# Fitting a minibinder to the charged face of PqqD

How does a small protein grip a surface crowded with charge? The site on PqqD, the pyrroloquinoline quinone biosynthesis peptide chaperone from Deinococcus, mixes arginines and acidic residues with a few nonpolar side chains, spread over strands and loops. Water already suits the charged groups, so a binder has to offer something in return for displacing it.

The target sequence, possibly one domain of the protein: MSLHLYRGARLRYDRTREQHVLLRAEEVTELNATAFEILSLCDGRSDAAVVAELLTRYPQADPAELAADVAEFLAEAQASQWIQRTEGTP

The starting design, a 94-residue minibinder: SNPLYILADQLFVEEDGEVRYYEPGQGNYPDPTDEEEEEAMRRLKEEGLSKEEIRERVKEAYKEAMGEPLSERRLRVLNVLLDIVWDEVEEEEQ

Predicted structure:
């Protein structure tokens, strides 16, 4: 499964308001640091690759807890149409 | 390639004199990249337009393409996007 931002969604940094945002056709969503970091990793990589990269960045994190937190975030992001998944070419 | 359509809604595509709108999840046309949005803004600034003038022209381009003005929600997104892209192009020029 490859993770991507939902079609039409963009991650941008709003310098005027000093915050990261997810822009969609009818909604601007403020992102906290964790949400921005995870969404930035949804660049075609797998769920496991997202967790692996975060473990590299946070070597003191408990791997099982981090994996669970990432899985929960991605499930909610998918449900909210912030991201979409592909299984590759049909 | 019309810079106003690129900024109006990331989903407009102009193909040889025809403007087509794709809803999120429709069609095979890719979204504009950050670089394409920045280039669109740069071209409009090089024509001598202020940010406010660019905003008004983008709103009119949307209205011409869709037959109705931007909704309040879409306008809010547009204003944030234009602030962001304007600031990025300004930073490059300094």
């Amino acid at each position: 499964m490859s993770l991507h931002l939902y079609r039409g969604a963009r991650l941008r940094y709003d310098r005027t308001r000093e915050q990261h945002v997810l822009l969609r056709a009818e909604e601007v969503t403020e992102l906290n640091a964790t949400a921005f970091e995870i969404l930035s990793l949804c660049d075609g990589r797998s769920d496991a690759a997202v967790v692996a990269e975060l473990l590299t960045r946070y070597p003191q994190a408990d791997p099982a807890e981090l994996a669970a937190d990432v899985a929960e975030f991605l499930a909610e992001a998918q449900a909210s149409q912030w991201i979409q998944r592909t299984e590759g070419t049909p | 390639s019309n810079p106003l359509y690129i900024l109006a809604d990331q989903l407009f595509v102009e193909e040889d004199g025809e403007v087509r709108y794709y809803e999120p999840g429709q069609g095979n046309y890719p979204d504009p990249t950050d670089e394409e949005e920045e280039e669109a803004m740069r071209r409009l600034k090089e024509e001598g337009l202020s940010k406010e003038e660019i905003r008004e022209r983008v709103k009119e381009a949307y209205k011409e393409a869709m037959g109705e003005p931007l909704s309040e929600r879409r306008l809010r997104v547009l204003n944030v996007l234009l602030d962001i892209v304007w600031d990025e192009v300004e930073e490059e020029e300094q």

All structures and binding changes here are computed predictions, not measurements. Each trial edits the binder and is compared with the working design, the best one so far.

1. What happens to binding with D83W? The binder's Asp83, in helix 4, forms a salt bridge with the target's Arg17. Predicted binding decreases. Tryptophan rests against Arg17 but cannot pair with its charge, and several hydrogen bonds elsewhere disappear. The ring is probably a poor trade for the acid.

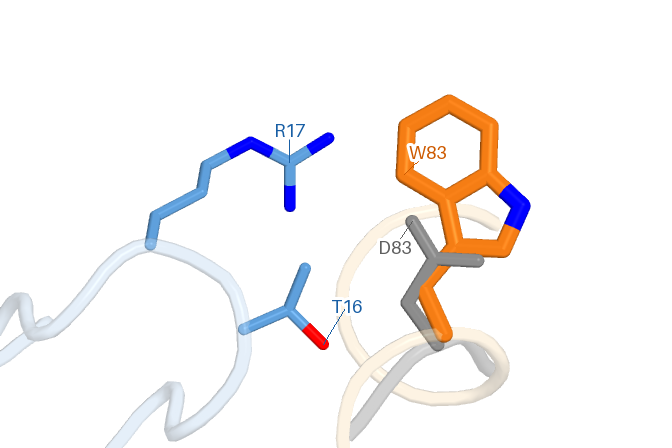
D83W beside the target's Thr16 and Arg17, with the old side chain gray, the new one orange and target residues blue. These views use one predicted model apiece and draw its polar contacts as dashes; the text counts only contacts that most of the models share.

2. Would L4F compromise the binder's hold? Leu4, in helix 1, has no steady contact with the target. Unlikely: the modelled hold tightens, and L4F enters the working design. Phenylalanine makes no steady contact either, but the binder's Gln10 now reaches the target's Gly8 backbone and Leu23. The effect seems indirect, perhaps through how helix 1 settles.

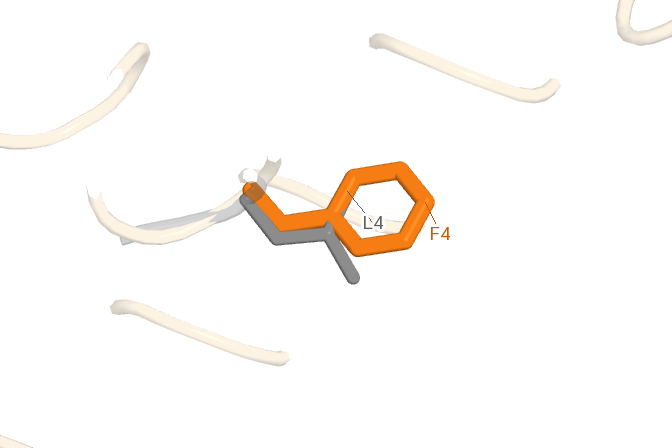
L4F, with no target residue close enough to draw.

3. Is L81E better, worse or a tie? The binder's Leu81, in helix 4, lies against the target's Leu23. The prediction is worse. Glutamate gains a salt bridge with the target's Arg12 but gives up Leu23, suggesting that the nonpolar contact is worth more here than another charge pair.

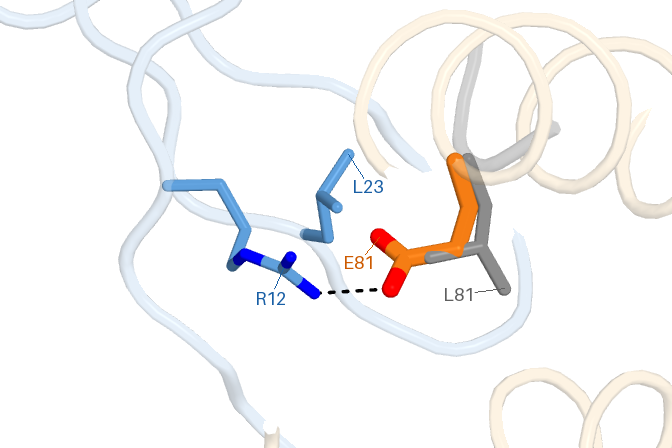
L81E with the target's Arg12 and Leu23.

4. Does R74I damage binding? The binder's Arg74, in helix 4, leans on the target's Ala25 and Glu26 and forms a salt bridge with the latter. It does, and predicted binding suffers badly. Isoleucine still touches Glu26, but the bridge and the Ala25 contact are gone. This acidic loop appears to need a long, positive partner.

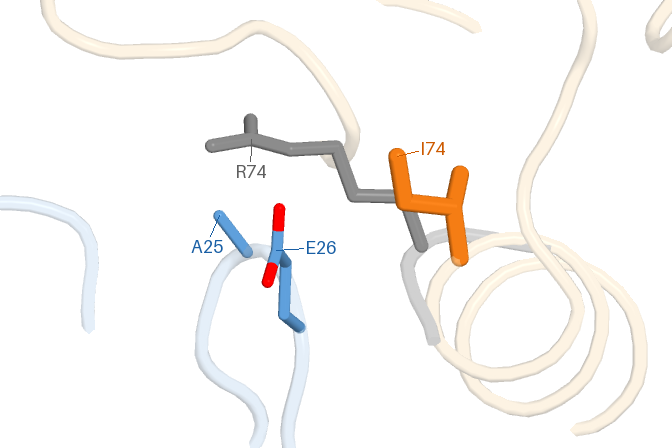
R74I with the target's Ala25 and Glu26.

5. What is the net effect of S71P? The binder's Ser71, in the loop before helix 4, only grazes the target's Glu26. A net loss is predicted. Proline has no steady contact, and the binder's nearby Arg73 loses its hydrogen bond to the Glu26 backbone. The rigid ring may disturb how the start of the helix is presented.

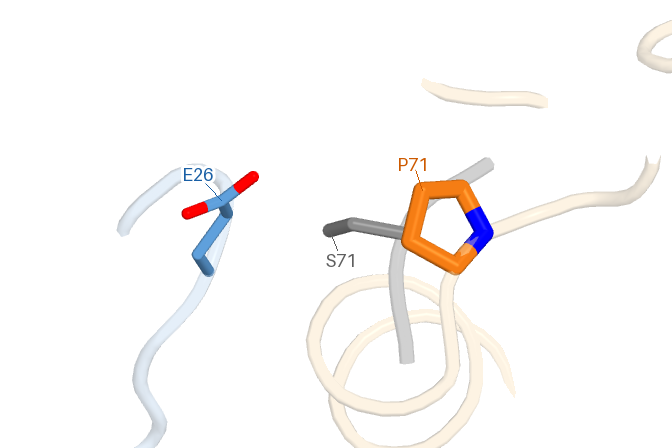
S71P with the target's Glu26.

6. Is binding better after V80G? The binder's Val80, in helix 4, sits against the target's Leu23 and Val28. No, it is predicted to be worse. Glycine keeps neither contact, and the binder's Asp83 loses its bridge to the target's Arg17. Removing the side chain probably uncovers the nonpolar patch and loosens the helix.

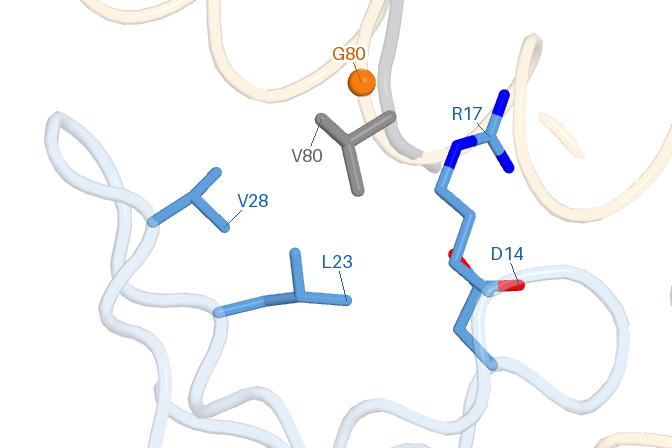
V80G with the target's Asp14, Arg17, Leu23 and Val28.

7. What happens when the same Val80, over the target's Leu23 and Val28, is edited to V80A? Predicted binding stays about level, and the working design keeps valine. Alanine just brushes those residues, and the binder shifts, trading some contacts for others. Unlike glycine, alanine favors a helix and retains a methyl group, which may be enough.

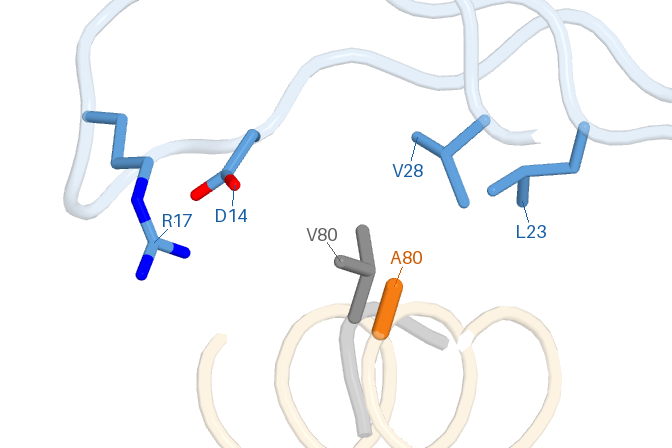
V80A with the target's Asp14, Arg17, Leu23 and Val28.

8. Would V77I weaken the hold? The binder's Val77, in helix 4, nestles against the target's Glu26, Glu27 and Val28. Yes, the computed hold weakens sharply. Isoleucine keeps those neighbors and adds Ala25, yet the binder's Gln10 loses the target's Gly8 and Leu23. Even one extra carbon may alter how the whole binder seats.

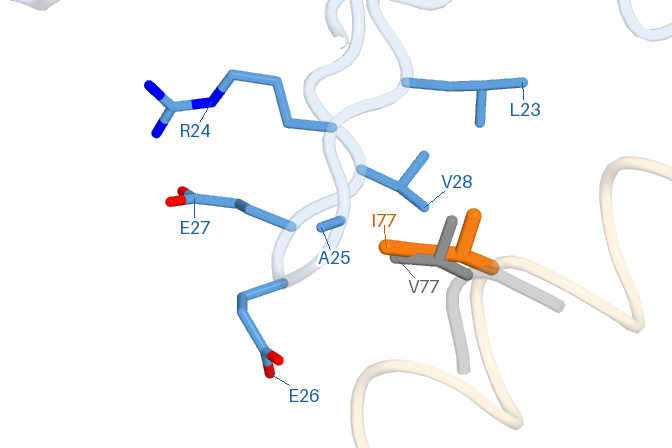
V77I with the target's stretch from Leu23 to Val28.

9. Does I84R come out better, worse or tied? The binder's Ile84, in helix 4, covers the target's Arg12, Tyr13 and Asp14. It comes out far worse in the prediction. No reliable bound arrangement emerges, so there are no new contacts to read. A long positive side chain plausibly fits badly so close to Arg12.

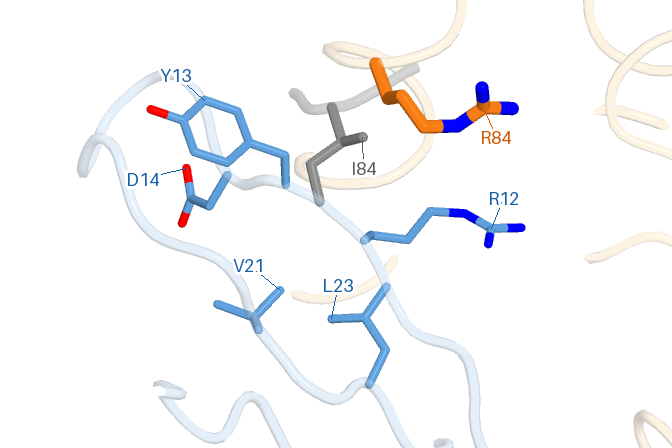
I84R with the target's Arg12, Tyr13, Asp14, Val21 and Leu23.

10. Does V77A harm binding? This edit shrinks the binder's Val77, which meets the target's Glu26, Glu27 and Val28. It does, with a large predicted loss. Alanine reaches only Glu27, and the binder's Arg74 slips off the target's Ala25. With isoleucine also costly, the space seems closely matched to valine.

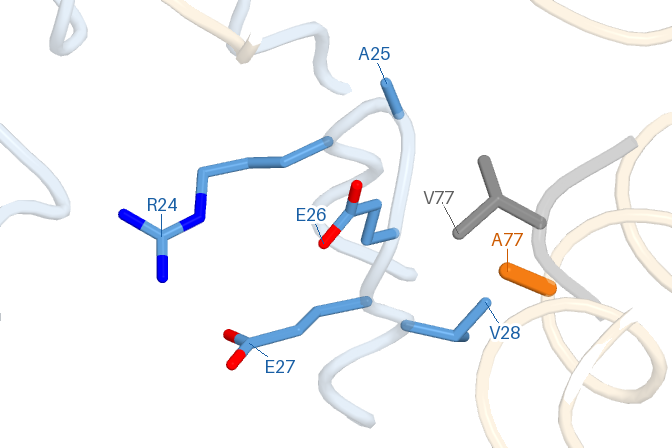
V77A with the target's stretch from Arg24 to Val28.

11. What is the net effect of I84E, which puts an acid where the binder's Ile84 meets the target's Arg12, Tyr13 and Asp14? It is a large predicted loss. Glutamate touches Arg12 without forming a salt bridge and leaves Tyr13 and Asp14. Since either charge fares badly, this position probably needs nonpolar bulk.

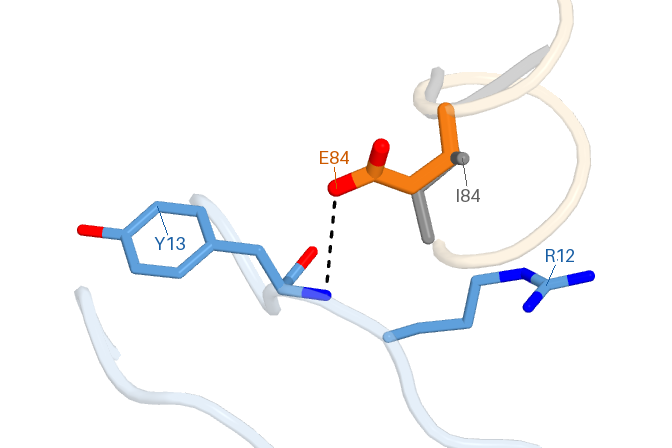
I84E with the target's Arg12 and Tyr13, the old binder laid onto the new pose.

12. Is binding better after V77Y, which sets a ring where the binder's Val77 contacts the target's Glu26, Glu27 and Val28? No, modelled binding is worse, though the drop is smaller than with isoleucine or alanine. Tyrosine keeps those contacts and adds Leu23 as the binder shifts. Repositioning may partly accommodate the ring without matching valine's fit.

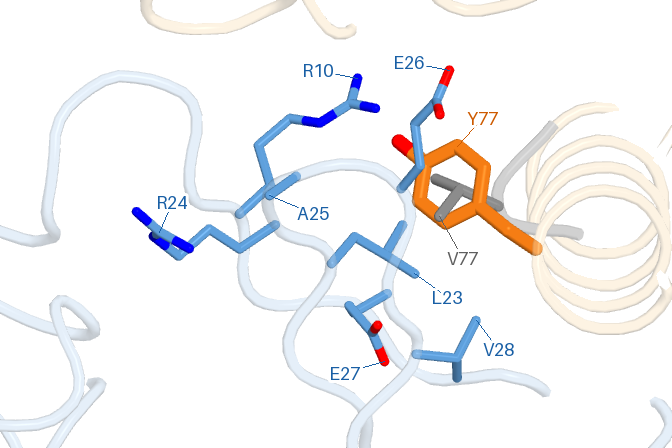
V77Y with the target's Arg10 and its stretch from Leu23 to Val28.

13. What does D34E do to binding? The binder's Asp34, in helix 2, forms salt bridges with the target's Arg10 and Arg12 and rests against the latter. Predicted binding increases, and D34E is carried forward. Glutamate stays with Arg12, while the binder's Asp9 takes up Arg10. The longer reach may let the acids share these arginines more comfortably.

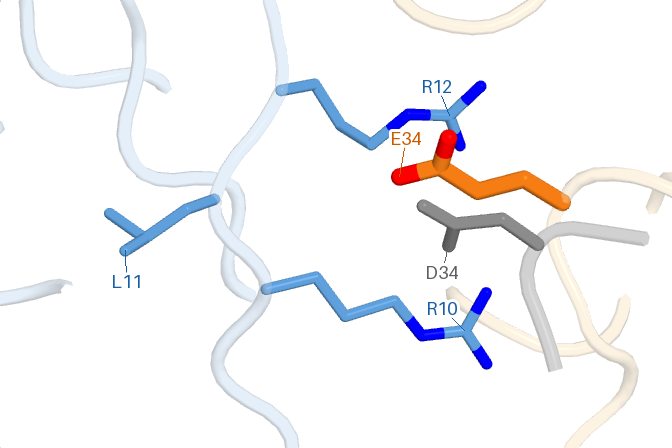
D34E with the target's Arg10, Leu11 and Arg12.

14. Would Q10L compromise the hold? The binder's Gln10, in helix 1, hydrogen-bonds to the target's Arg10 and Gly8 backbone, and lies against Arg10 and Leu23. Unlikely: the hold is expected to tighten, and Q10L joins the working design. Leucine gives up the hydrogen bonds but keeps the packing, probably suiting Leu23 and the hydrocarbon stem of Arg10. The binder's Tyr29 and Asp31 also regain hydrogen bonds to the target's Arg7 and Gly8, respectively.

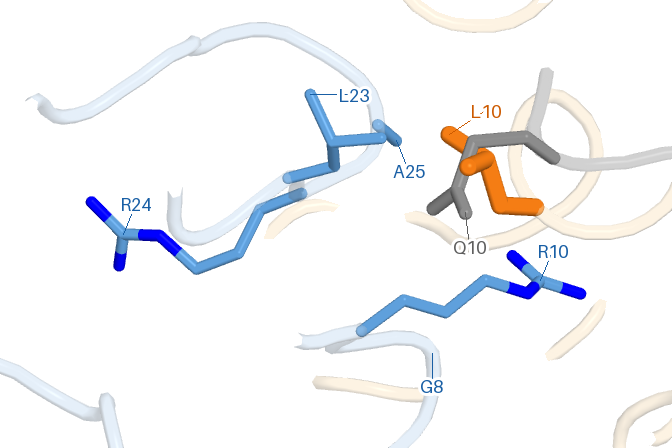
Q10L with the target's Gly8, Arg10, Leu23, Arg24 and Ala25.

15. Is E37Y better, worse or a tie? The binder's Glu37, in helix 2, forms salt bridges with the target's Arg10 and Arg12. It is computed to be worse. Tyrosine offers only a hydrogen bond to Arg10, and the binder's Leu10 loses touch with that arginine. A neutral hydroxyl seems a weak substitute for an acid here.

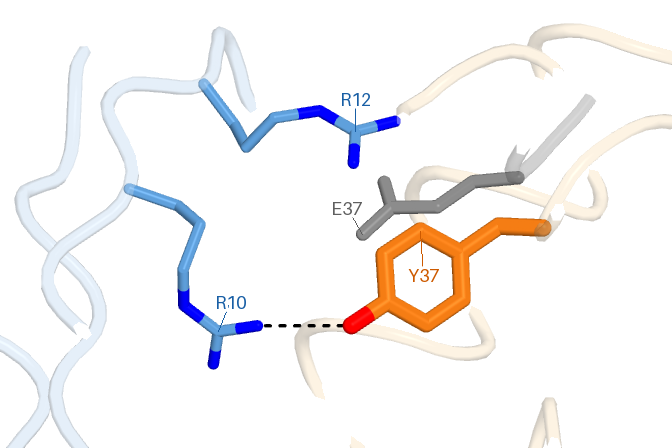
E37Y with the target's Arg10 and Arg12.

16. Does D87N damage binding? The binder's Asp87, in helix 4, hydrogen-bonds to the target's Thr16. It doesn't: predicted binding is about stable, and the working design stays as it is. Asparagine preserves the bond and also touches the target's Arg15, so hydrogen bonding probably matters more than charge at this position.

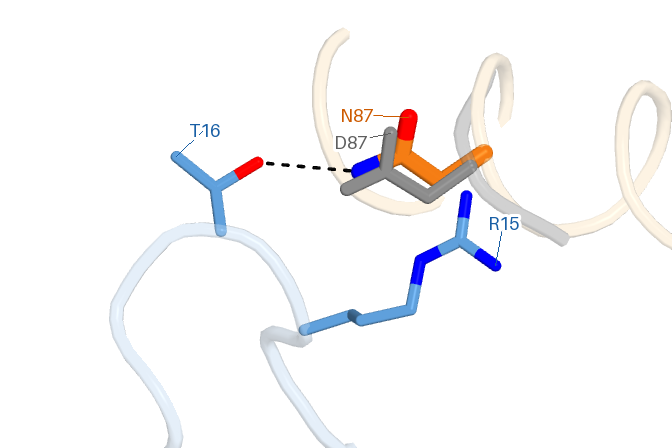
D87N with the target's Arg15 and Thr16.

17. What is the net effect of L10V? The binder's Leu10 rests on the target's Arg10 and Leu23. The prediction is a net loss. Valine has no steady target contact, and the binder's loop contacts with the target's Tyr6 and Arg7 also thin out. Valine is nonpolar too, but apparently too short to span the gap.

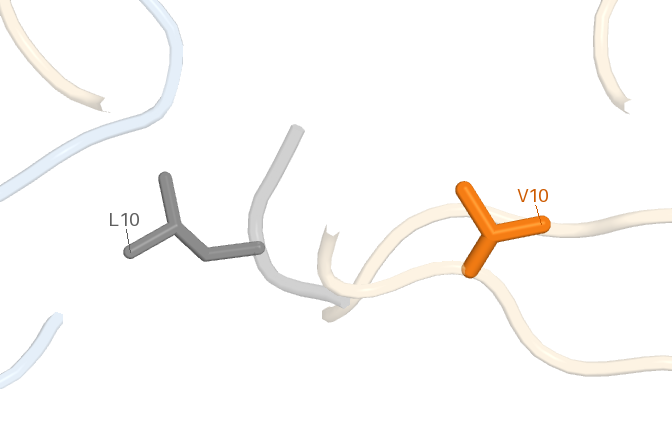
L10V, the old binder laid onto the new pose, with no target residue close enough to draw.

18. Is binding better after D31N? The binder's Asp31, in a loop, forms a salt bridge with the target's Arg7 and a hydrogen bond to the Gly8 backbone. No, predicted binding is worse. Asparagine keeps the hydrogen bond and lies against the target's Gly8 and Arg10, but loses the bridge. Unlike at binder position 87, the charge itself seems to count.

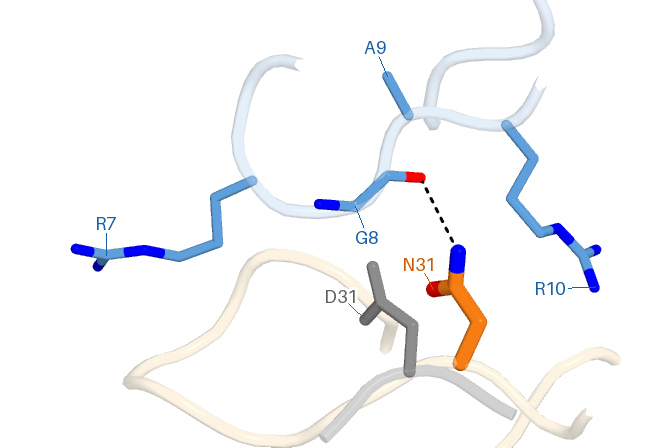
D31N with the target's Arg7, Gly8, Ala9 and Arg10.

19. What happens to binding with L81M? The binder's Leu81 still lies against the target's Leu23. Modelled binding decreases. Methionine keeps that contact, so the local picture explains little, though contacts with the target's Tyr6, Arg7 and Arg10 are lost elsewhere. Leucine's branched shape may seat the binder better than a flexible chain.

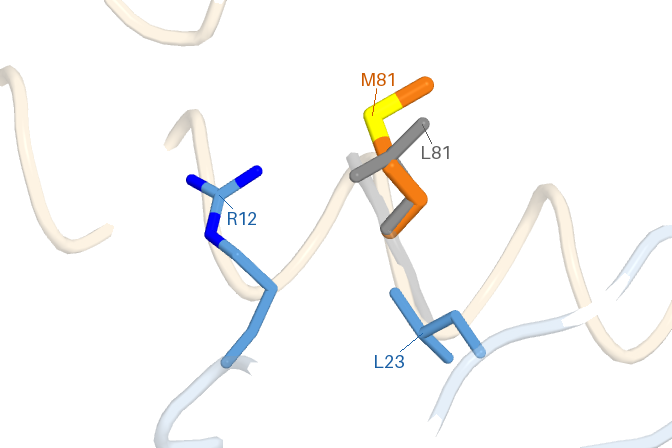
L81M with the target's Arg12 and Leu23.

The best design overall carries L4F, D34E and Q10L. It is predicted to bind far better than the start, with a confidently modelled interface.

Its sequence: SNPFYILADLLFVEEDGEVRYYEPGQGNYPDPTEEEEEEAMRRLKEEGLSKEEIRERVKEAYKEAMGEPLSERRLRVLNVLLDIVWDEVEEEEQ

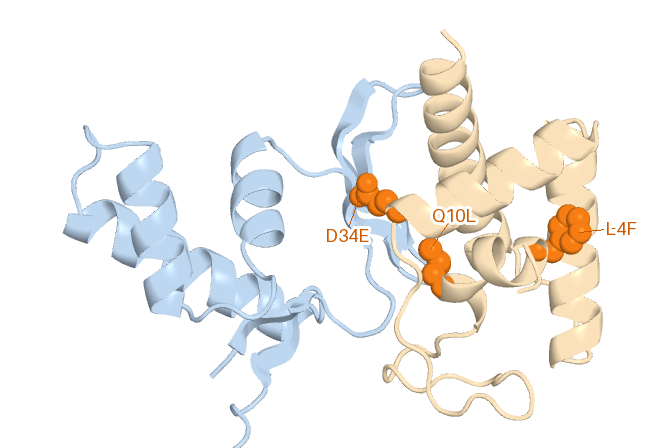
The final complex, with the target pale blue, the binder pale orange and side chains that differ from the start as orange spheres.

So what does this target want? The predictions favor well-fitted nonpolar side chains along the binder's helix 4: valine at 77, leucine at 81 and isoleucine at 84, with valine or alanine at 80. Leucine at binder position 10 adds cover for the target's Leu23 and Arg10, and phenylalanine at 4 seems to help indirectly.

Around that core, they favor matched charges. The binder's Asp31 faces the target's Arg7, Glu34 and Glu37 face Arg12 with Glu37 also reaching Arg10, and Asp83 faces Arg17. The binder's Arg74 answers the target's Glu26, while position 87 accepts aspartate or asparagine for its bond to Thr16.

The predictions disfavor charge at binder positions 81 and 84, resizing Val77, shortening Leu10, methionine at 81, glycine at 80 and proline at 71. They also disfavor neutral replacements for the paired charges at 31, 37, 74 and 83, even when the new side chain still touches the target.